# Minibinder variants against a ToxN/AbiQ family toxin

The target was a ToxN/AbiQ family toxin from a type III toxin-antitoxin system of Eubacteriales.

Target sequence: MGRLKFYEVDSEYLDFLQKSEIDERGFTKVPYHNYENNNKFVCGVVLSFENFNYYAPISSYSIQQKDNILIKDKKGKVKGSIRFNYMFPVPYTCLKCKDFSKEKSESYKHLLFTEYKFCVEKQEEIKNKAKRTYKKVVNKLSPSLLKNSCDFKLLEQKCIEYCIKNNIQHKEIEVDKEVAATKLKKTT

Starting binder: SLLRELAEALKRAGVSSGERKVVVSRSADNIRTGRLTEKQLENAIQRIKVMKGQMLRQIMKTLKKGV

The predicted pose of the binder on its target:
């Protein structure tokens, strides 16, 4: 797994995951991304195995929970959180790297850079927390966590269905074309 | 045929004869009923050729169900 980055996720893919989870569970925990003045984004890759790559939403939610990490500035003020119970797998064609320079608000740009720097500095803690959350949910170790998390196994199946339906090829080497001018090598 | 290619790819991936027959039969039904196109089947076959473990099982589940 490489360095953590921020991404926007294709809305058609998100809609597909949300509908799929609603159909199976009666509700969804997959984040919505449809508000004009609220550009939801994700941090990833926070967990990778068998070519599933997981991305976790960055949120303004500021209350400490077992399955989040609070993002703090250098003065210790909480600026938001990473919410691992809402993480989900995303195919490589469904990601767009978040470009901070396109944000109109200078205060929002500053927030994004603060959050980004935190995530890079804490990336081992972030990746470890993602792995622990995944194991708790998949092994059904906490009923309340299970209820409040994405259904990771269901979404993995739906991710594969989406890729086959939309002719998205399996390409380990081509996954980071927009970010890898130097062609960073990843474990394959 | 694509169904023959599917059977061969599953065999090379170590899938049992019984499971291969089910996946091939359900894929044929899904092609016939429009729940799967030949292009989607080709994509799945290429993924089977390079996949292992749980992702292989999930491809097989997709082919049996259709898209």
């Amino acid at each position: 797994m490489g360095r953590l980055k921020f991404y926007e996720v294709d809305s058609e893919y998100l809609d597909f995951l949300q509908k799929s989870e609603i159909d199976e569970r009666g509700f969804t925990k997959v984040p919505y991304h449809n508000y004009e003045n609220n550009n939801k984004f994700v941090c990833g890759v926070v967990l990778s195995f068998e070519n599933f790559n997981y991305y976790a939403p960055i949120s303004s939610y500021s209350i400490q929970q077992k399955d989040n990490i609070l993002i703090k500035d250098k003065k210790g003020k909480v600026k938001g959180s990473i919410r691992f119970n809402y993480m989900f797998p995303v195919p490589y064609t469904c990601l767009k790297c978040k470009d901070f320079s396109k944000e109109k608000s200078e205060s929002y740009k500053h927030l994004l850079f603060t959050e980004y720097k935190f995530c890079v500095e804490k990336q081992e803690e972030i990746k470890n927390k993602a792995k622990r959350t995944y194991k708790k949910v998949v092994n059904k170790l906490s009923p309340s966590l299970l209820k409040n998390s994405c259904d990771f196994k269901l979404l993995e199946q739906k991710c594969i269905e989406y890729c086959i339906k939309n002719n998205i090829q399996h390409k380990e080497i081509e996954v980071d074309k927009e970010v890898a001018a130097t062609k960073l090598k990843k474990t394959t | 045929s694509l169904l023959r290619e599917l059977a061969e790819a599953l065999k090379r991936a170590g899938v049992s004869s019984g499971e291969r027959k089910v996946v091939v039969s359900r894929s044929a039904d899904n092609i016939r009923t429009g729940r799967l196109t030949e292009k989607q089947l080709e994509n799945a076959i290429q993924r089977i050729k390079v996949m292992k473990g749980q992702m292989l099982r999930q491809i097989m589940k997709t082919l049996k169900k259709g898209v």

Every structure and binding outcome here is a prediction drawn from a modelled interface, and none was measured.

## 1. Ile59 to Tyr

Binder Ile59, in helix 4, grazed target Ile160 and Ile164. With tyrosine there, computed binding went down. The mutant could not be placed reliably, so crowding by the larger ring is only a guess.

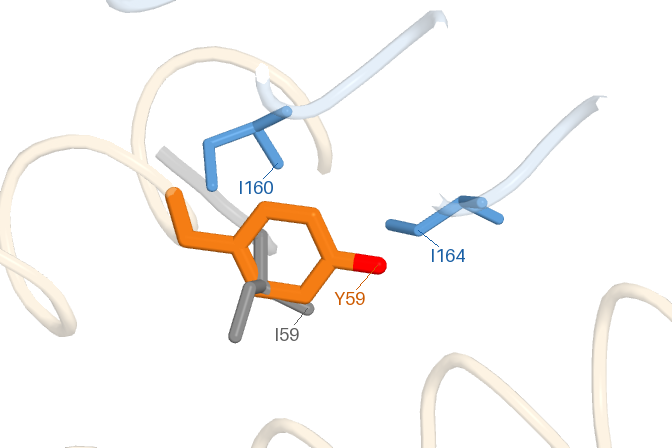
Ile59 to Tyr, overlaid on the earlier pose near target Ile160 and Ile164, with the old side chain gray, the new one orange and target residues blue. Each close-up shows one of several predicted models, with close polar atoms joined by dashes; the text follows the consensus of the predictions, so the two can differ.

## 2. Gln40 to Arg and Ile59 to Arg

Binder Gln40, in helix 3, rested against target Ile164 and Lys165 and hydrogen-bonded to the latter's backbone, while Ile59 brushed target Ile160 and Ile164. The predicted effect of two arginines was negative. No dependable pose emerged, though positive charge may suit neither a lysine neighbour nor a hydrophobic patch.

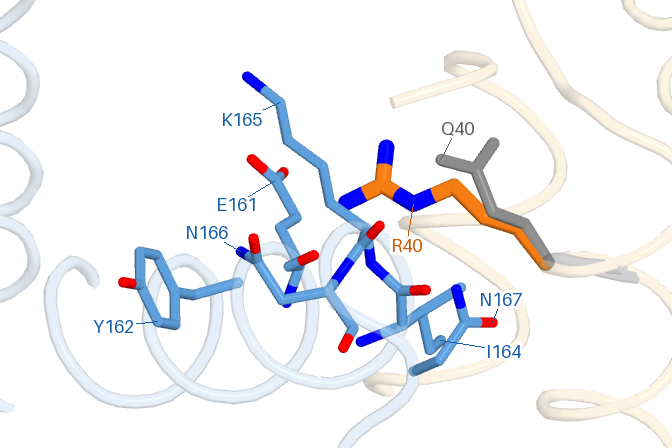
Gln40 to Arg, overlaid on the earlier pose near target Ile164 and Lys165.

## 3. Asn43 to Gln and Val67 to Asp

Binder Asn43, in helix 3, contacted target Asn167, and the binder's terminal Val67 lay against target Lys165. Predicted affinity fell. The mutant's placement was too uncertain to explain the loss.

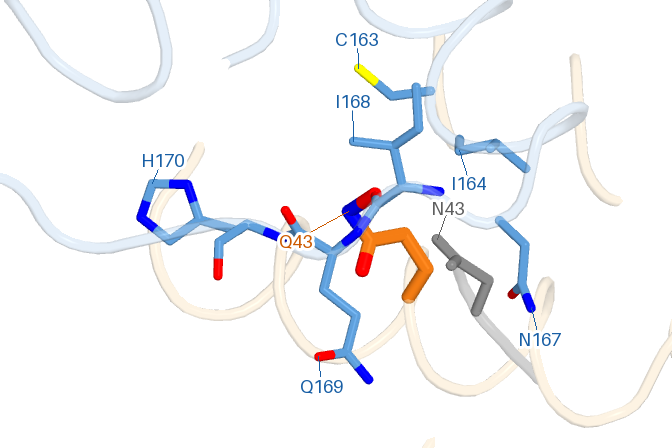
Asn43 to Gln beside target Asn167, Ile168 and Gln169.

## 4. Arg47 to Met

In binder helix 3, Arg47 hydrogen-bonded to the backbone of target Ile168 and leaned on His170. The modelled interface improved, making this the best design so far. Met47 lightly touched several target residues, including Ile160, Cys163, Ile164 and Ile168. These largely hydrophobic surroundings probably suited a flexible, nonpolar side chain better than a charged one.

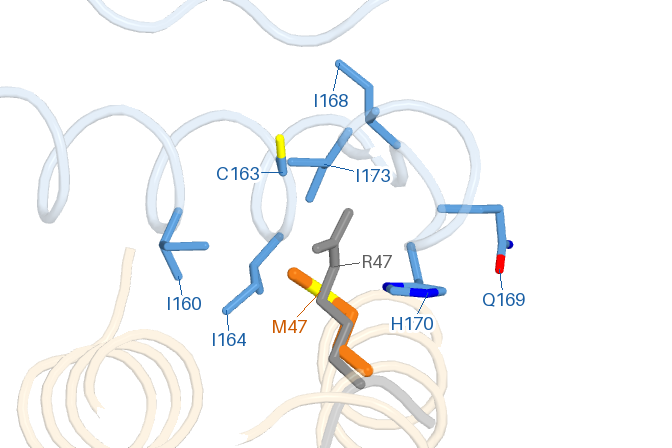
Arg47 to Met among target Ile160, Cys163, Ile164, Ile168 and His170.

## 5. Lys52 to Gln

Lys52, in the loop between binder helices 3 and 4, only just reached target Asn51. Computed binding stayed about level, and lysine was retained. Glutamine made no consistent target contact, suggesting that neither side chain contributed much.

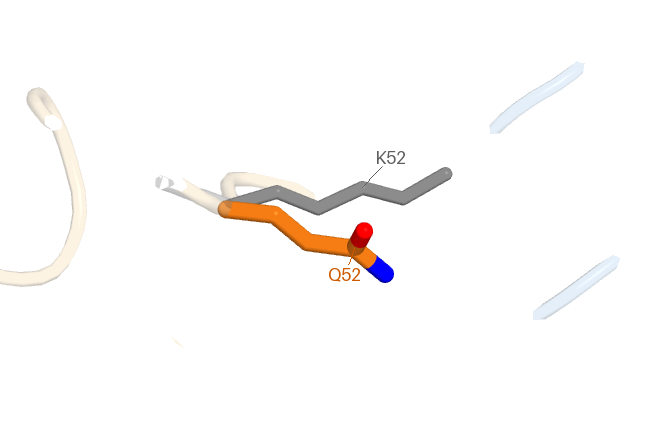
Lys52 to Gln, with no target residue near enough to draw.

## 6. Lys39 to Ile

Binder Lys39, in helix 3, lay against target Asn167. Predicted affinity fell with isoleucine. The new side chain touched the same asparagine, so the contacts do not explain the decline.

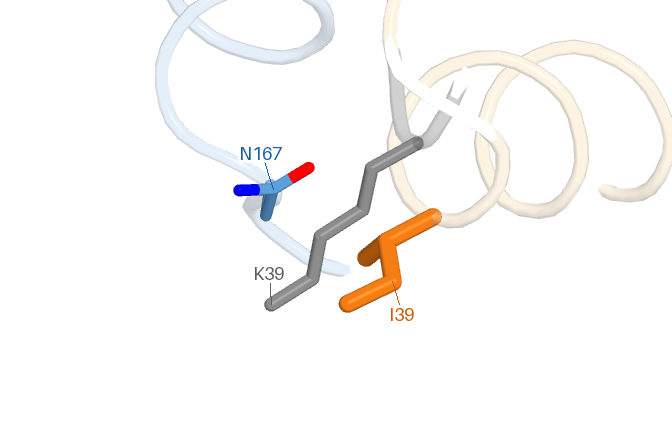
Lys39 to Ile beside target Asn167.

## 7. Lys52 to Tyr and Lys61 to Ser

Binder Lys52 skimmed target Asn51, and Lys61 in helix 4 rested on target Gln157. The modelled interface deteriorated. Tyr52 settled against Asn51 and binder Val67 reached target Ile164, but Ser61 kept only a faint touch on Gln157. Lost packing from the long lysine may have outweighed those gains, although neither mutation was tested alone.

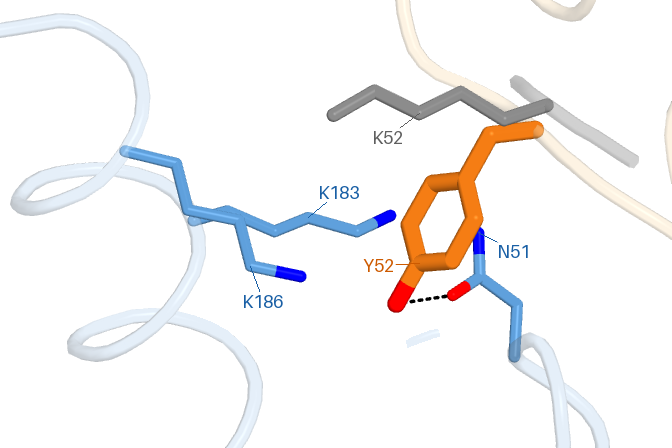
Lys52 to Tyr with target Asn51, Lys183 and Lys186.

## 8. Lys39 to Tyr and Gln40 to Val

Binder Lys39 touched target Asn167, while Gln40 met target Ile164 and Lys165, hydrogen bond included. Computed binding went down sharply, and no trustworthy pose was found. Valine cannot make glutamine's side-chain hydrogen bonds and is less comfortable in a helix, but the tyrosine may share the blame.

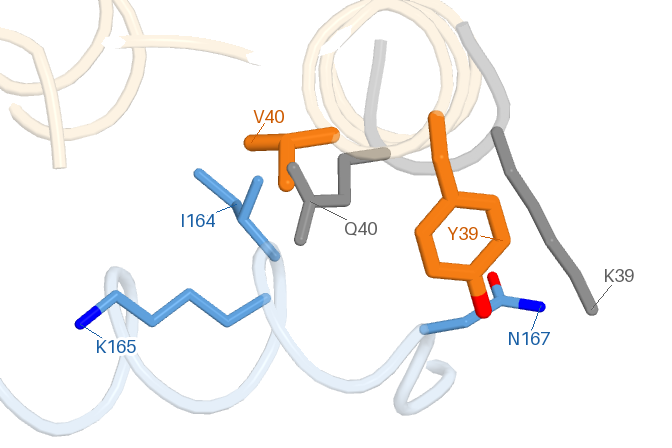
Lys39 to Tyr and Gln40 to Val near target Ile164, Lys165 and Asn167.

## 9. Met55 to Tyr and Gln58 to Ala

In binder helix 4, Met55 contacted target Asn51, Phe52 and Ile160, and Gln58 contacted target Gln157 and Ile160. Predicted affinity rose greatly, and both mutations joined Met47 in the best design so far.

Tyr55 kept methionine's partners and added target Ile173. Ala58 preserved the packing at its position, and its backbone hydrogen-bonded to Gln157. Binder Ile59 now pressed on Ile160, and binder Asn43 on target Gln169. A broad ring beside a small, helix-favoring residue plausibly seated the helix more snugly, though the credit belongs to the pair.

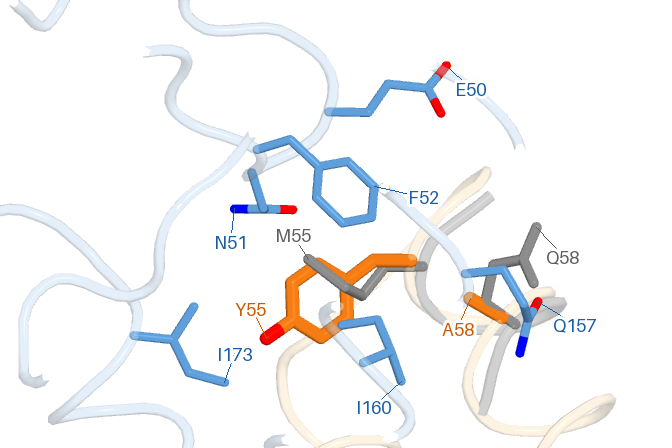
Met55 to Tyr and Gln58 to Ala with target Asn51, Phe52, Gln157, Ile160 and Ile173.

## 10. Asn43 to Gln

Binder Asn43 now hydrogen-bonded to the backbone of target Ile168 and touched Gln169. Lengthening it by one carbon had a negative predicted effect. Gln43 kept both interactions and added target Asn167. Contacts elsewhere came and went, with binder Tyr55 leaving target Ile173 and binder Ile59 leaving target Ile160, so the longer amide perhaps shifted the fit.

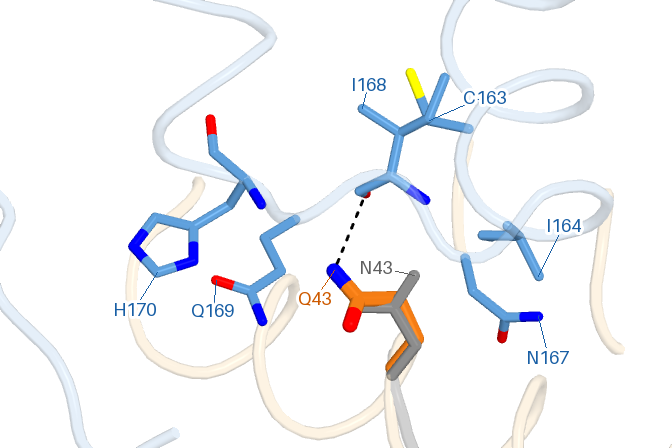
Asn43 to Gln among target Cys163, Asn167, Ile168 and Gln169.

## 11. Ala58 to Val and Val67 to Lys

Binder Ala58 sat against target Gln157 and Ile160, and Val67 against target Lys165. Computed binding went down. Val58 kept its neighbours but lost the backbone hydrogen bond to Gln157, while Lys67 made a backbone hydrogen bond to Lys165. A branched residue may have been too bulky at 58, or another positive charge unwelcome near Lys165.

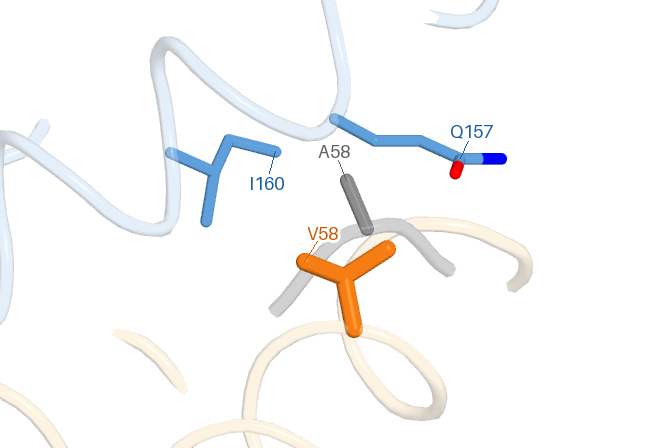
Ala58 to Val beside target Gln157 and Ile160.

## 12. Met51 to Tyr and Ile59 to Tyr

The binder's loop residue Met51 touched target Asn51, His170 and Glu174, and Ile59 touched target Ile160. The modelled interface deteriorated badly. Tyr51 lay against target Asn51, Phe52 and Ile160, Tyr59 moved onto target Ile164, and binder Gln40 lost its packing against Ile164 and Lys165. The added bulk probably pushed the binder out of its earlier fit.

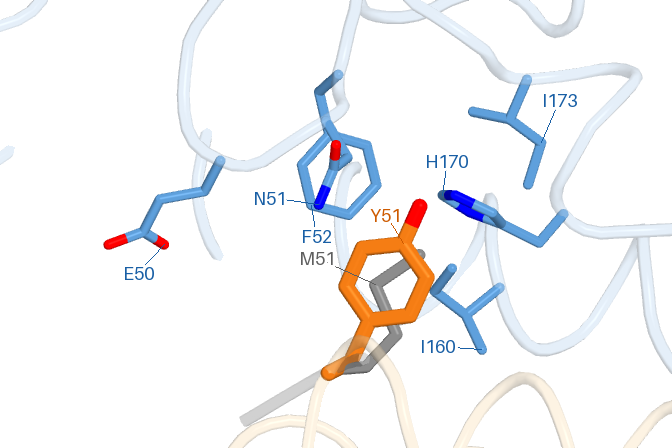
Met51 to Tyr near target Asn51, Phe52 and Ile160, with the old binder overlaid on the new pose.

## 13. Met51 to Ala

Binder Met51, still against target Asn51, His170 and Glu174, was this time mutated alone. The predicted effect was strongly positive, and Ala51 entered the best design so far. Alanine hardly reached Asn51, yet binder Met47 settled onto target Ile160, and binder Asn43 gained contact with target Asn167 and a hydrogen bond to the backbone of Cys163. Binder Tyr55 did lose target Ile173. Removing bulk likely let helix 3 fit more closely.

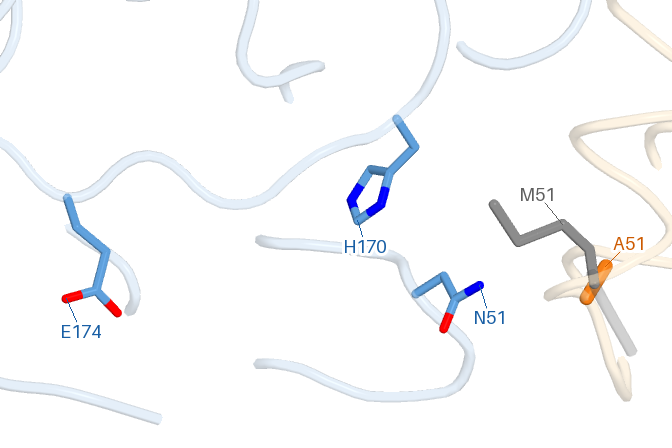
Met51 to Ala with target Asn51, His170 and Glu174.

## 14. Tyr55 to Phe and Ile59 to Met

Binder Tyr55 contacted target Glu50, Asn51, Phe52, Ile160 and His170, while Ile59 also met Ile160. Predicted affinity fell steeply. Phe55 lost Glu50, Met59 extended to target Ile164, and binder Met47 slipped off Ile160. The tyrosine hydroxyl may matter at this partly polar site, but its removal cannot be separated from the mutation at 59.

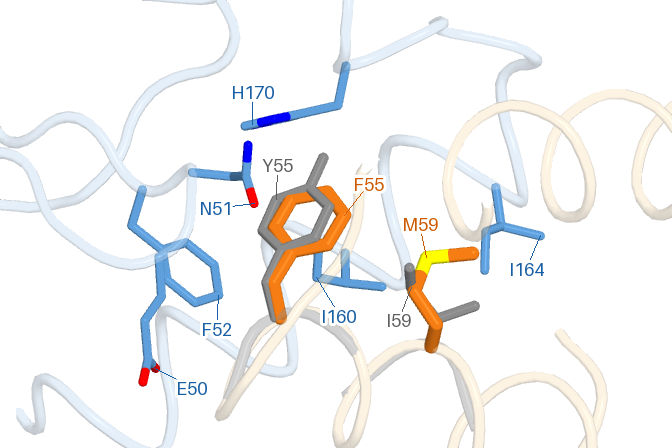
Tyr55 to Phe and Ile59 to Met with target Glu50, Phe52, Ile160, Ile164 and His170.

## 15. Leu36 to Lys

Leu36, in a binder loop, made glancing contact with target Ile164. With lysine, computed binding went down. Lys36 found no lasting partner, and binder Val67 lost target Lys165. Leucine may have supported the binder's own packing, but the contacts leave the cause unclear.

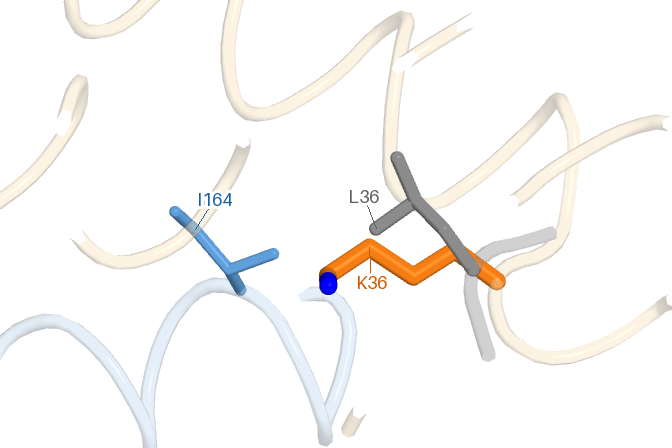
Leu36 to Lys near target Ile164.

## What this target wants from a binder

The best design overall was mutant 13, carrying Arg47 to Met, Met51 to Ala, Met55 to Tyr and Gln58 to Ala. Its interface was confidently modelled, and its predicted affinity was far above that of the start.

Final binder: SLLRELAEALKRAGVSSGERKVVVSRSADNIRTGRLTEKQLENAIQMIKVAKGQYLRAIMKTLKKGV

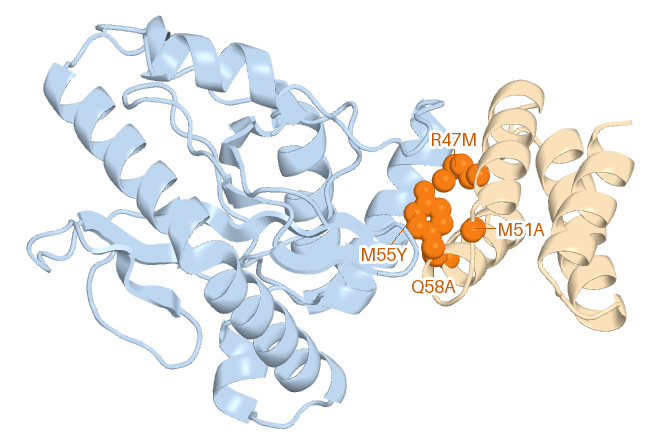
The final complex, with the target pale blue, the binder pale orange and side chains that differ from the start as orange spheres.

The predictions favor covering the target's hydrophobic patch of Phe52, Ile160, Cys163 and Ile164 with binder helices 3 and 4. That means nonpolar methionine at 47, a tyrosine ring at 55 and isoleucine at 59, supported by Ala44 and Thr62. They also favor alanine at 51 and, alongside Tyr55, at 58, apparently because small side chains let their neighbours engage.

Around that patch, they favor polar residues of the right reach. Binder Gln40 hydrogen-bonded to the target backbone at Lys165, and binder Asn43 did so at Cys163 and Ile168. Binder Lys39 and Lys61 lay against target Asn167 and Gln157, respectively.

The predictions argue against arginine at binder position 47, bulk at 51, a longer amide at 43, isoleucine at 39 and lysine at 36. Every mutant replacing Gln40 or Ile59 also fared worse, although only Ile59 to Tyr was tested alone.